# Side-chain edits at a nanobody interface with a bacterial DUF5348 protein

The target is a bacterial DUF5348 domain-containing protein, possibly a single domain of it. The site comprises a long loop and neighbouring segments, which present acidic side chains, tyrosines and exposed backbone to the binder, a nanobody (VHH).

Target sequence: MREGRLGYNCENGRYGLLSMDLWIDTEFHCGECMEVLVDDQWVKTRMEMNLAREWYLVGTPYCGDLEYVRARIPE

Starting nanobody: QGQLVESGGGLVQPGGSLRLSCADAGSLFSSSTLAWYRQAPGKERELVARINSNGRTNYADFVKGRFTISRDNAKSTLYLQMNSLKPEDTAMYYCARRWAGGFEVIEYWGQGTRVTVSA

Predicted starting complex, target first:
């Protein structure tokens, strides 16, 4: 698993994954799966955007502003 | 839905200050996006301020620097410091916690606390 934090990428209007302030994935699309940290537990989730153009992580409290959410993806 | 309890409302003169509190008995407080909304008589609820899990904030335009949202994760408590209050700020104030469903963002609301600003 490659671990980092979510950050908004203003060049493409999507969230990506950063490790040590370097992009390791510049963009996630709707339907992409990942794991995110919720109350010290890794939770499987999916990136989505609603009709109001809010990005959110299904089945978590993370919605609207996903900056700095701890996330990890397969290598 | 009875996990959010607001307090700190009251009667205050224009220019005065109040500090609202919202206690959250839920287990996901530290990870939650939290918000204050208000509803004046005859009007729809409107967003006042929002704070995410990492402390980033967003304010409605009418706030104009008068209110400050904050959170204390150790006490599982959300705050709204309200300064320079105007009669237009008279409303029921609600705290809310957000959750990401499969197709929509869902909000859970408290019972509200009344703020009245009058001479």
């Amino acid at each position: 698993m490659r671990e980092g934090r979510l950050g908004y990428n203003c060049e493409n209007g999507r969230y990506g994954l950063l490790s040590m302030d370097l992009w390791i994935d510049t963009e996630f699309h709707c339907g992409e799966c990942m794991e995110v940290l919720v109350d010290d537990q890794w939770v499987k989730t999916r990136m989505e955007m609603n009709l109001a153009r809010e990005w959110y992580l299904v089945g978590t409290p993370y919605c609207g502003d996903l900056e700095y959410v701890r996330a990890r993806i397969p290598e | 839905q009875g996990q959010l309890v607001e307090s700190g409302g009251g009667l205050v003169q224009p220019g005065g200050s109040l500090r609202l509190s919202c206690a959250d008995a839920g287990s996901l407080f530290s990870s939650s996006t939290l918000a204050w909304y208000r509803q004046a008589p005859g009007k729809e609820r409107e967003l006042v301020a929002r704070i995410n899990s990492n402390g980033r904030t967003n304010y409605a335009d009418f706030v104009k620097g008068r209110f400050t949202i904050s959170r204390d994760n150790a006490k599982s408590t959300l705050y709204l410091q309200m300064n320079s209050l105007k009669p237009e700020d008279t409303a029921m104030y609600y705290c809310a916690r957000r959750w990401a469903g499969g197709f929509e963002v869902i909000e859970y609301w408290g019972q509200g606390t009344r703020v009245t600003v009058s001479a």

Numbering runs sequentially along each chain, not by an antibody scheme, and residues belong to the nanobody unless marked as the target's. At the start, CDR1 meets target Asp39 and Tyr62, CDR2 meets target Asp65, Glu67 and Tyr68, and CDR3 lies along the target between Glu54 and Cys63. All structures and outcomes here are computed predictions, not measurements. Each trial is made from, and compared with, the working design, meaning the best so far.

## 1. S27T

S27T in CDR1 is predicted to be tolerated, with no clear gain. Ser27 only grazes target Asp39, and threonine makes no lasting contact, so this position appears peripheral. Serine is retained.

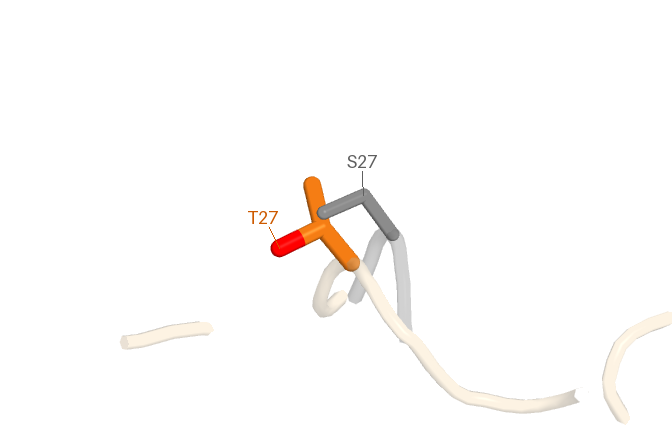
S27T, with the old side chain gray and the new one orange; target residues, blue in close-ups, are too distant to be drawn here. Dashes in these pictures mark polar contacts in a single prediction; some don't hold up in repeat predictions, and the text doesn't count them.

## 2. G102E

With G102E in CDR3, predicted affinity is higher. Gly102 makes a backbone hydrogen bond to target Tyr56, whereas Glu102 forms a salt bridge with target Arg46. The backbone of Phe103 takes over the bond to the tyrosine, so the edit probably adds a charge pair at little cost. It enters the working design.

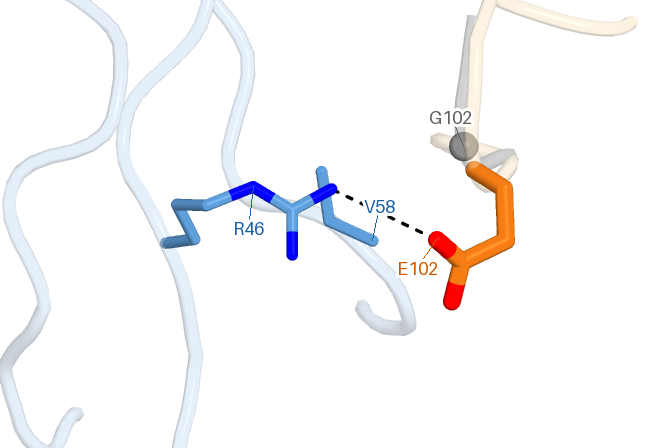
G102E beside target Arg46 and Val58.

## 3. L28F and N52F

L28F in CDR1 and N52F in CDR2 give a better predicted binder. In the working design, Leu28 only brushes target Val38 and Asp39; Phe28 rests against the valine and makes a backbone hydrogen bond to the aspartate. Phe52 trades the asparagine's hydrogen bond with target Asp65 for packing over target Gly64 and Asp65.

Ser31 and Asn54 gain hydrogen bonds to target Tyr62 and Asp65, respectively, while Arg56 leaves target Tyr68. The rings plausibly cover the surface more fully, although neither can be credited alone. Both edits are carried forward.

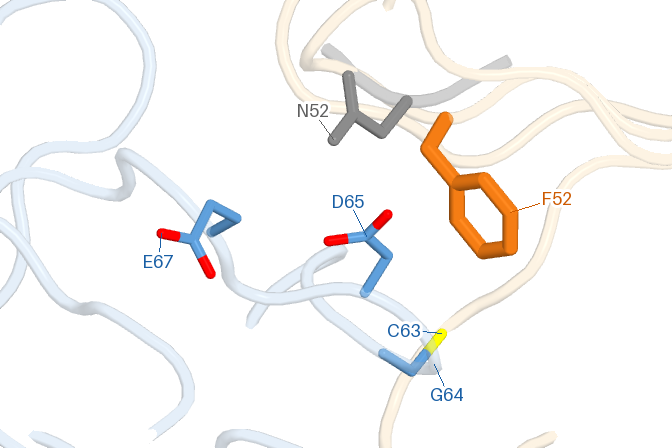
N52F with target Cys63, Gly64, Asp65 and Glu67.

## 4. S31V, W99F and A100P

Combining S31V in CDR1 with W99F and A100P in CDR3 is predicted to be severely damaging. The variant cannot be placed reliably on the target. In the working design, Ser31 hydrogen-bonds to target Asp39 and Tyr62, Trp99 covers target Gly59 to Pro61, and Ala100 pairs its backbone with that of target Gly59 and Thr60. Proline lacks an amide hydrogen and may break this pairing, while phenylalanine offers less surface than tryptophan. None of the edits is kept.

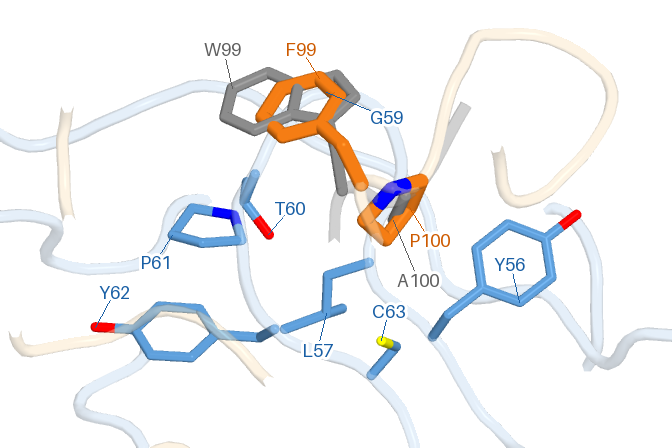
A100P and W99F near target Tyr56, Gly59, Thr60 and Pro61.

## 5. F28I, S31V and E102G

Predicted affinity is lower with F28I, S31V and E102G. Ile28 contacts target Pro61 instead of Val38 and Asp39. Val31 replaces the serine's hydrogen bonds with packing against target Pro61 and Tyr62, and Ser53 also reaches that tyrosine. Gly102 gives up the salt bridge to target Arg46, reversing the edit of trial 2, which probably explains part of the decline. The working design stands.

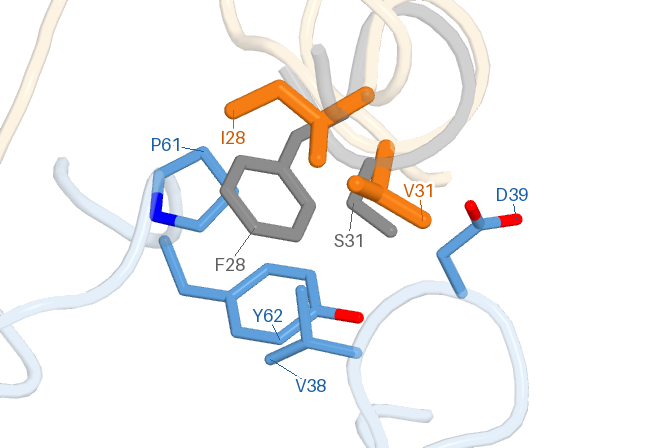
S31V and F28I with target Val38, Asp39, Pro61 and Tyr62.

## 6. F52I, S53V and G101M

F52I and S53V in CDR2, with G101M in CDR3, yield a poorer predicted binder. Ile52 still contacts target Asp65 but no longer covers target Gly64. Val53 loses the serine's faint contact with target Tyr62, and Met101 engages no more than glycine does. CDR1 gains some contact, but Asn54 loses its hydrogen bonds to target Asp65 and Glu67, and Arg56 leaves that glutamate. The branched side chains may seat CDR2 less well. The edits are dropped.

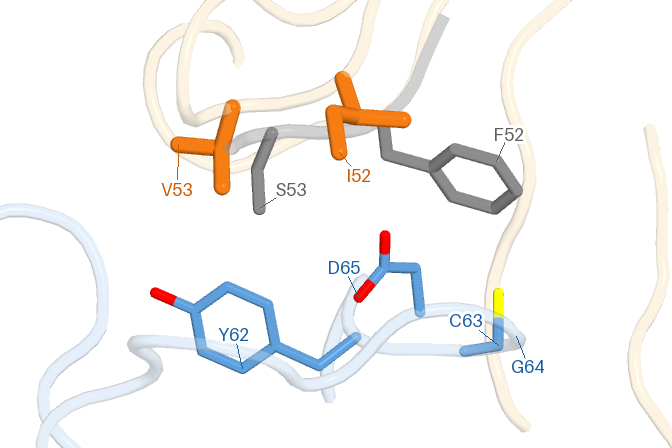
F52I and S53V alongside target Tyr62 to Asp65.

## 7. F52R, S53Y and W99E

After F52R, S53Y and W99E, predicted affinity is much lower. Despite its complementary charge, Arg52 hardly reaches target Asp65, and the ring's packing is lost. Glu99 only skims the loop that tryptophan covers. Tyr53 improves on serine's contacts, lying against target Tyr62 and Val69 and bonding to the backbone of target Glu67, but Asn54 and Arg56 lose hold of that glutamate. Removing the aromatic rings at 52 and 99 seems to outweigh any gain, and the variant is discarded.

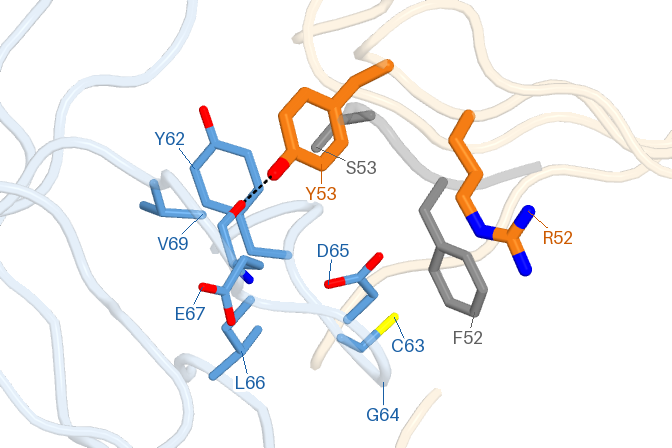
S53Y and F52R with target Tyr62, Asp65, Glu67 and Val69.

## 8. S31L, N54Y and A100Y

S31L, N54Y and A100Y, one in each CDR, make a far poorer predicted binder. No dependable binding arrangement emerges. The edits remove the hydrogen-bonding side chains of Ser31 and Asn54, and put a large ring where Ala100 fits against target Tyr56. Crowding there could separate the paired backbones, although this is not tested alone. The working design is unchanged.

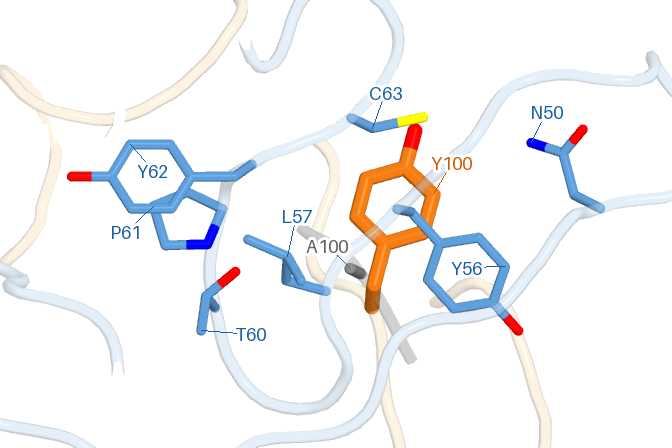
A100Y among target Tyr56, Leu57, Thr60 and Cys63.

## 9. F52N, R98P and E102G

Together, F52N, R98P and E102G are predicted to be highly damaging. The variant's position on the target is uncertain. Two edits undo adopted changes, and the third removes CDR3's Arg98, which pairs with target Glu54 and leans on target Cys63. Losing the salt bridges from both 98 and 102 is a plausible cause, and proline may also distort the loop. Nothing is carried forward.

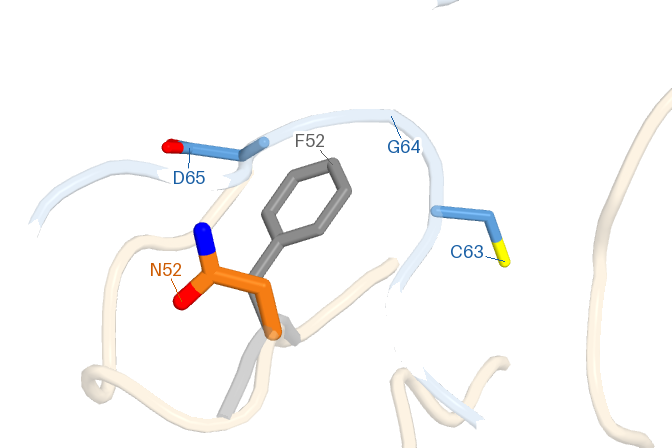
F52N, overlaid on the working design's pose, beside target Cys63, Gly64 and Asp65.

## 10. S30V and R98Y

Predicted affinity is far lower with S30V in CDR1 and R98Y in CDR3. The modelled complex is too uncertain to assign new contacts. Ser30 has only a glancing contact with target Asp39, so suspicion falls mainly on position 98, where tyrosine, like proline, cannot supply a positive charge for target Glu54. Both edits are set aside.

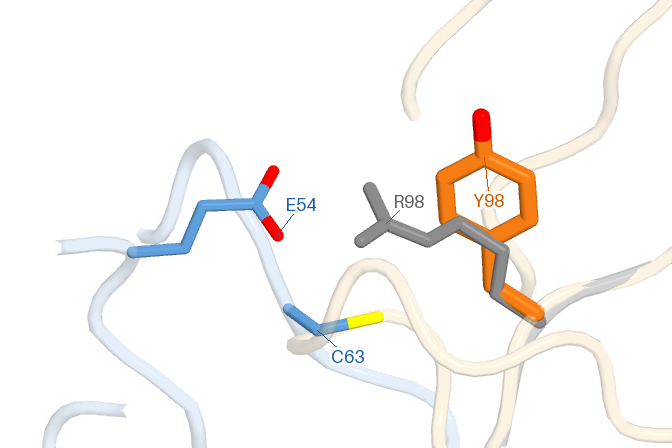
R98Y with target Glu54 and Cys63.

## 11. F28H, G101F and E104V

The variant with F28H in CDR1 and G101F and E104V in CDR3 is a much poorer predicted binder. His28, like phenylalanine, contacts target Val38 and hydrogen-bonds to target Asp39. Positions 101 and 104 sit at the fringe of target Tyr56 before and after. These contacts do not explain so large a loss, and the edits are not retained.

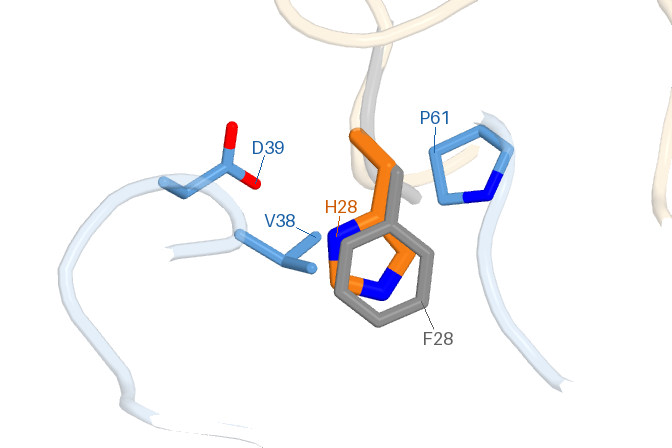
F28H beside target Val38, Asp39 and Pro61.

## 12. F52Y

F52Y leaves predicted affinity essentially unchanged. Tyrosine lies over target Gly64 and Asp65 just as phenylalanine does. This suggests that the flat ring, well suited to the exposed backbone at a glycine, matters more than the hydroxyl. Phe52 stays.

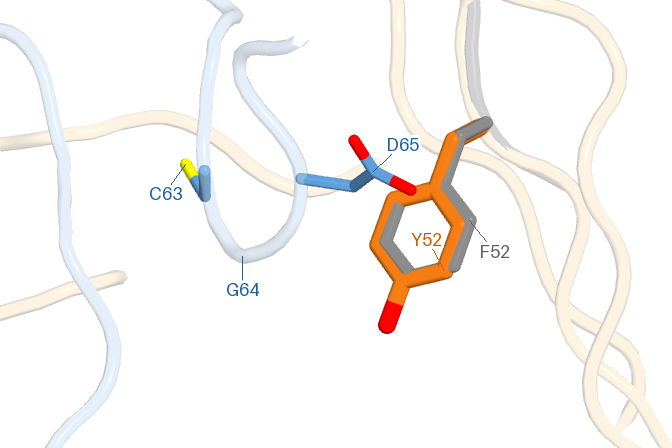
F52Y against target Cys63, Gly64 and Asp65.

## 13. S31I and E107Y

S31I in CDR1 with E107Y in CDR3 is predicted to be tolerated. Ile31 loses the hydrogen bonds to target Asp39 and Tyr62 but nestles among target Val38, Pro61 and Tyr62. Neither residue at 107 makes a stable contact. Phe28 and Ser53 gain packing on target Pro61 and Tyr62, respectively, and Arg50 forms a salt bridge with target Glu54. These gains may offset the lost bonds. The working design remains as it is.

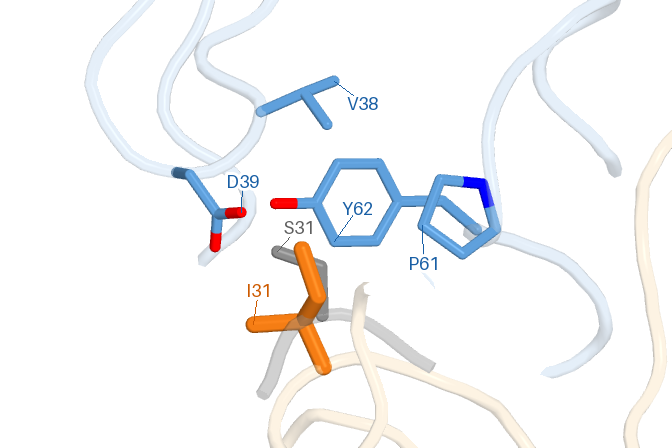
S31I among target Val38, Asp39, Pro61 and Tyr62.

## 14. N54G, F103M and E104D

N54G in CDR2, with F103M and E104D in CDR3, is predicted to be strongly damaging. No trustworthy placement is found. Glycine removes the side chain linking position 54 to target Asp65 and the backbone of target Glu67, and may loosen CDR2. Phe103 bonds to target Tyr56 through its backbone and Glu104 scarcely meets it, so any effect of those edits may be indirect. All three are dropped.

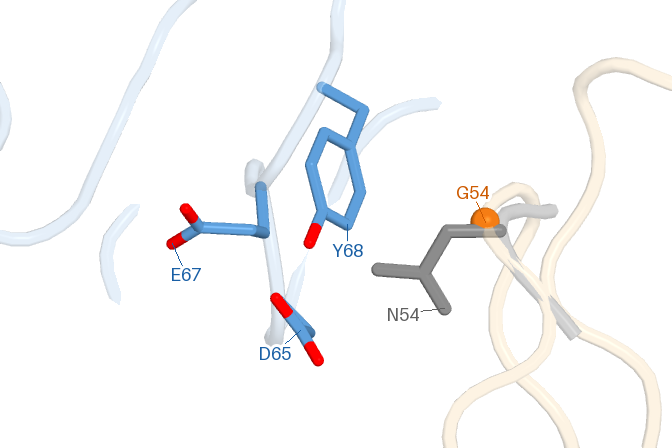
N54G near target Asp65, Glu67 and Tyr68.

## 15. F28Y, R56N and V105I

F28Y, R56N and V105I, spread across the three CDRs, are predicted to be advantageous. Tyr28 lacks the backbone hydrogen bond of Phe28 but spreads over target Val38, Asp39 and Pro61. Asn56 replaces the salt bridge to target Asp65 with a hydrogen bond and loses contact with target Glu67. Ile105 keeps valine's contacts with target Tyr56 and Cys63 and also reaches target Glu54. Broader packing may account for the gain, and all three edits join the working design.

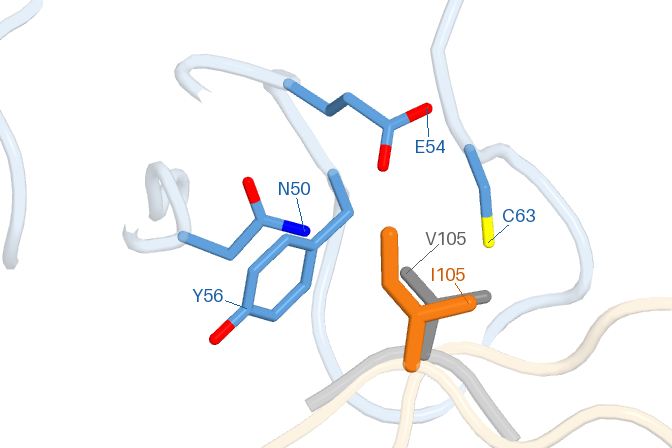
V105I with target Asn50, Glu54, Tyr56 and Cys63.

## 16. Y28F, T33S and N56R

Y28F and T33S in CDR1, with N56R in CDR2, produce a better predicted binder. Phe28 keeps the tyrosine's packing, so the hydroxyl appears dispensable. Ser33 loses threonine's hydrogen bond to the backbone of target Cys63 and touches the target only lightly. Arg56 recovers its salt bridge with target Asp65 and its contact with target Glu67, a plausible but unisolated source of the gain. The edits are adopted.

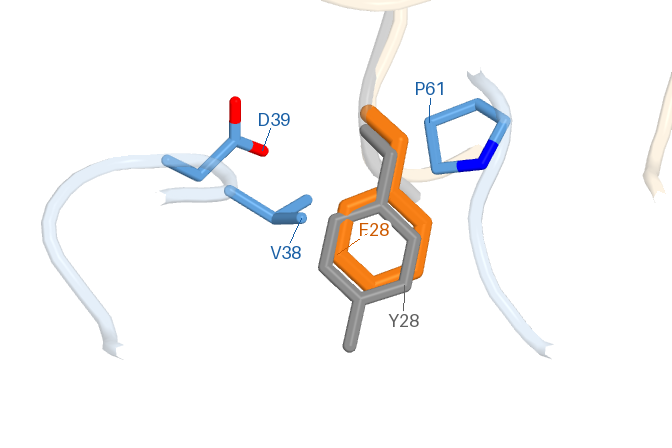
Y28F against target Val38, Asp39 and Pro61.

## The final design and what the target favors

The best design overall is that of trial 16, which differs from the start by L28F, T33S, N52F, G102E and V105I. It is a far better predicted binder than the starting nanobody, and its interface is modelled with moderate confidence.

Final sequence: QGQLVESGGGLVQPGGSLRLSCADAGSFFSSSSLAWYRQAPGKERELVARIFSNGRTNYADFVKGRFTISRDNAKSTLYLQMNSLKPEDTAMYYCARRWAGEFEIIEYWGQGTRVTVSA

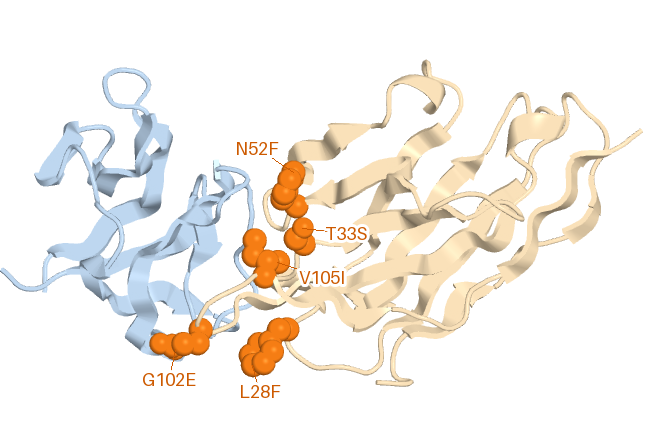
The final complex, with the target pale blue, the nanobody pale orange and side chains that differ from the start as orange spheres.

The predictions favor a binder that covers the target loop with aromatic rings and matches the charges around it. Phe28 lies on target Val38, Asp39 and Pro61, Trp99 on target Gly59 to Pro61, and phenylalanine or tyrosine at 52 on target Gly64 and Asp65. Arg56, Arg98 and Glu102 pair with target Asp65, Glu54 and Arg46, respectively, though only Glu102 has its benefit isolated by a single edit.

The favored interface also keeps a small Ala100 for backbone pairing, a polar Asn54 for hydrogen bonding, and an aliphatic Ile105 against target Tyr56. Position 31 appears to accept either serine's hydrogen bonds or isoleucine's packing. On the evidence of combined edits, the predictions argue against proline or tyrosine at 98 and 100, replacing Trp99 or Asn54, removing the ring at 52, isoleucine or histidine at 28, and bulky side chains at 101.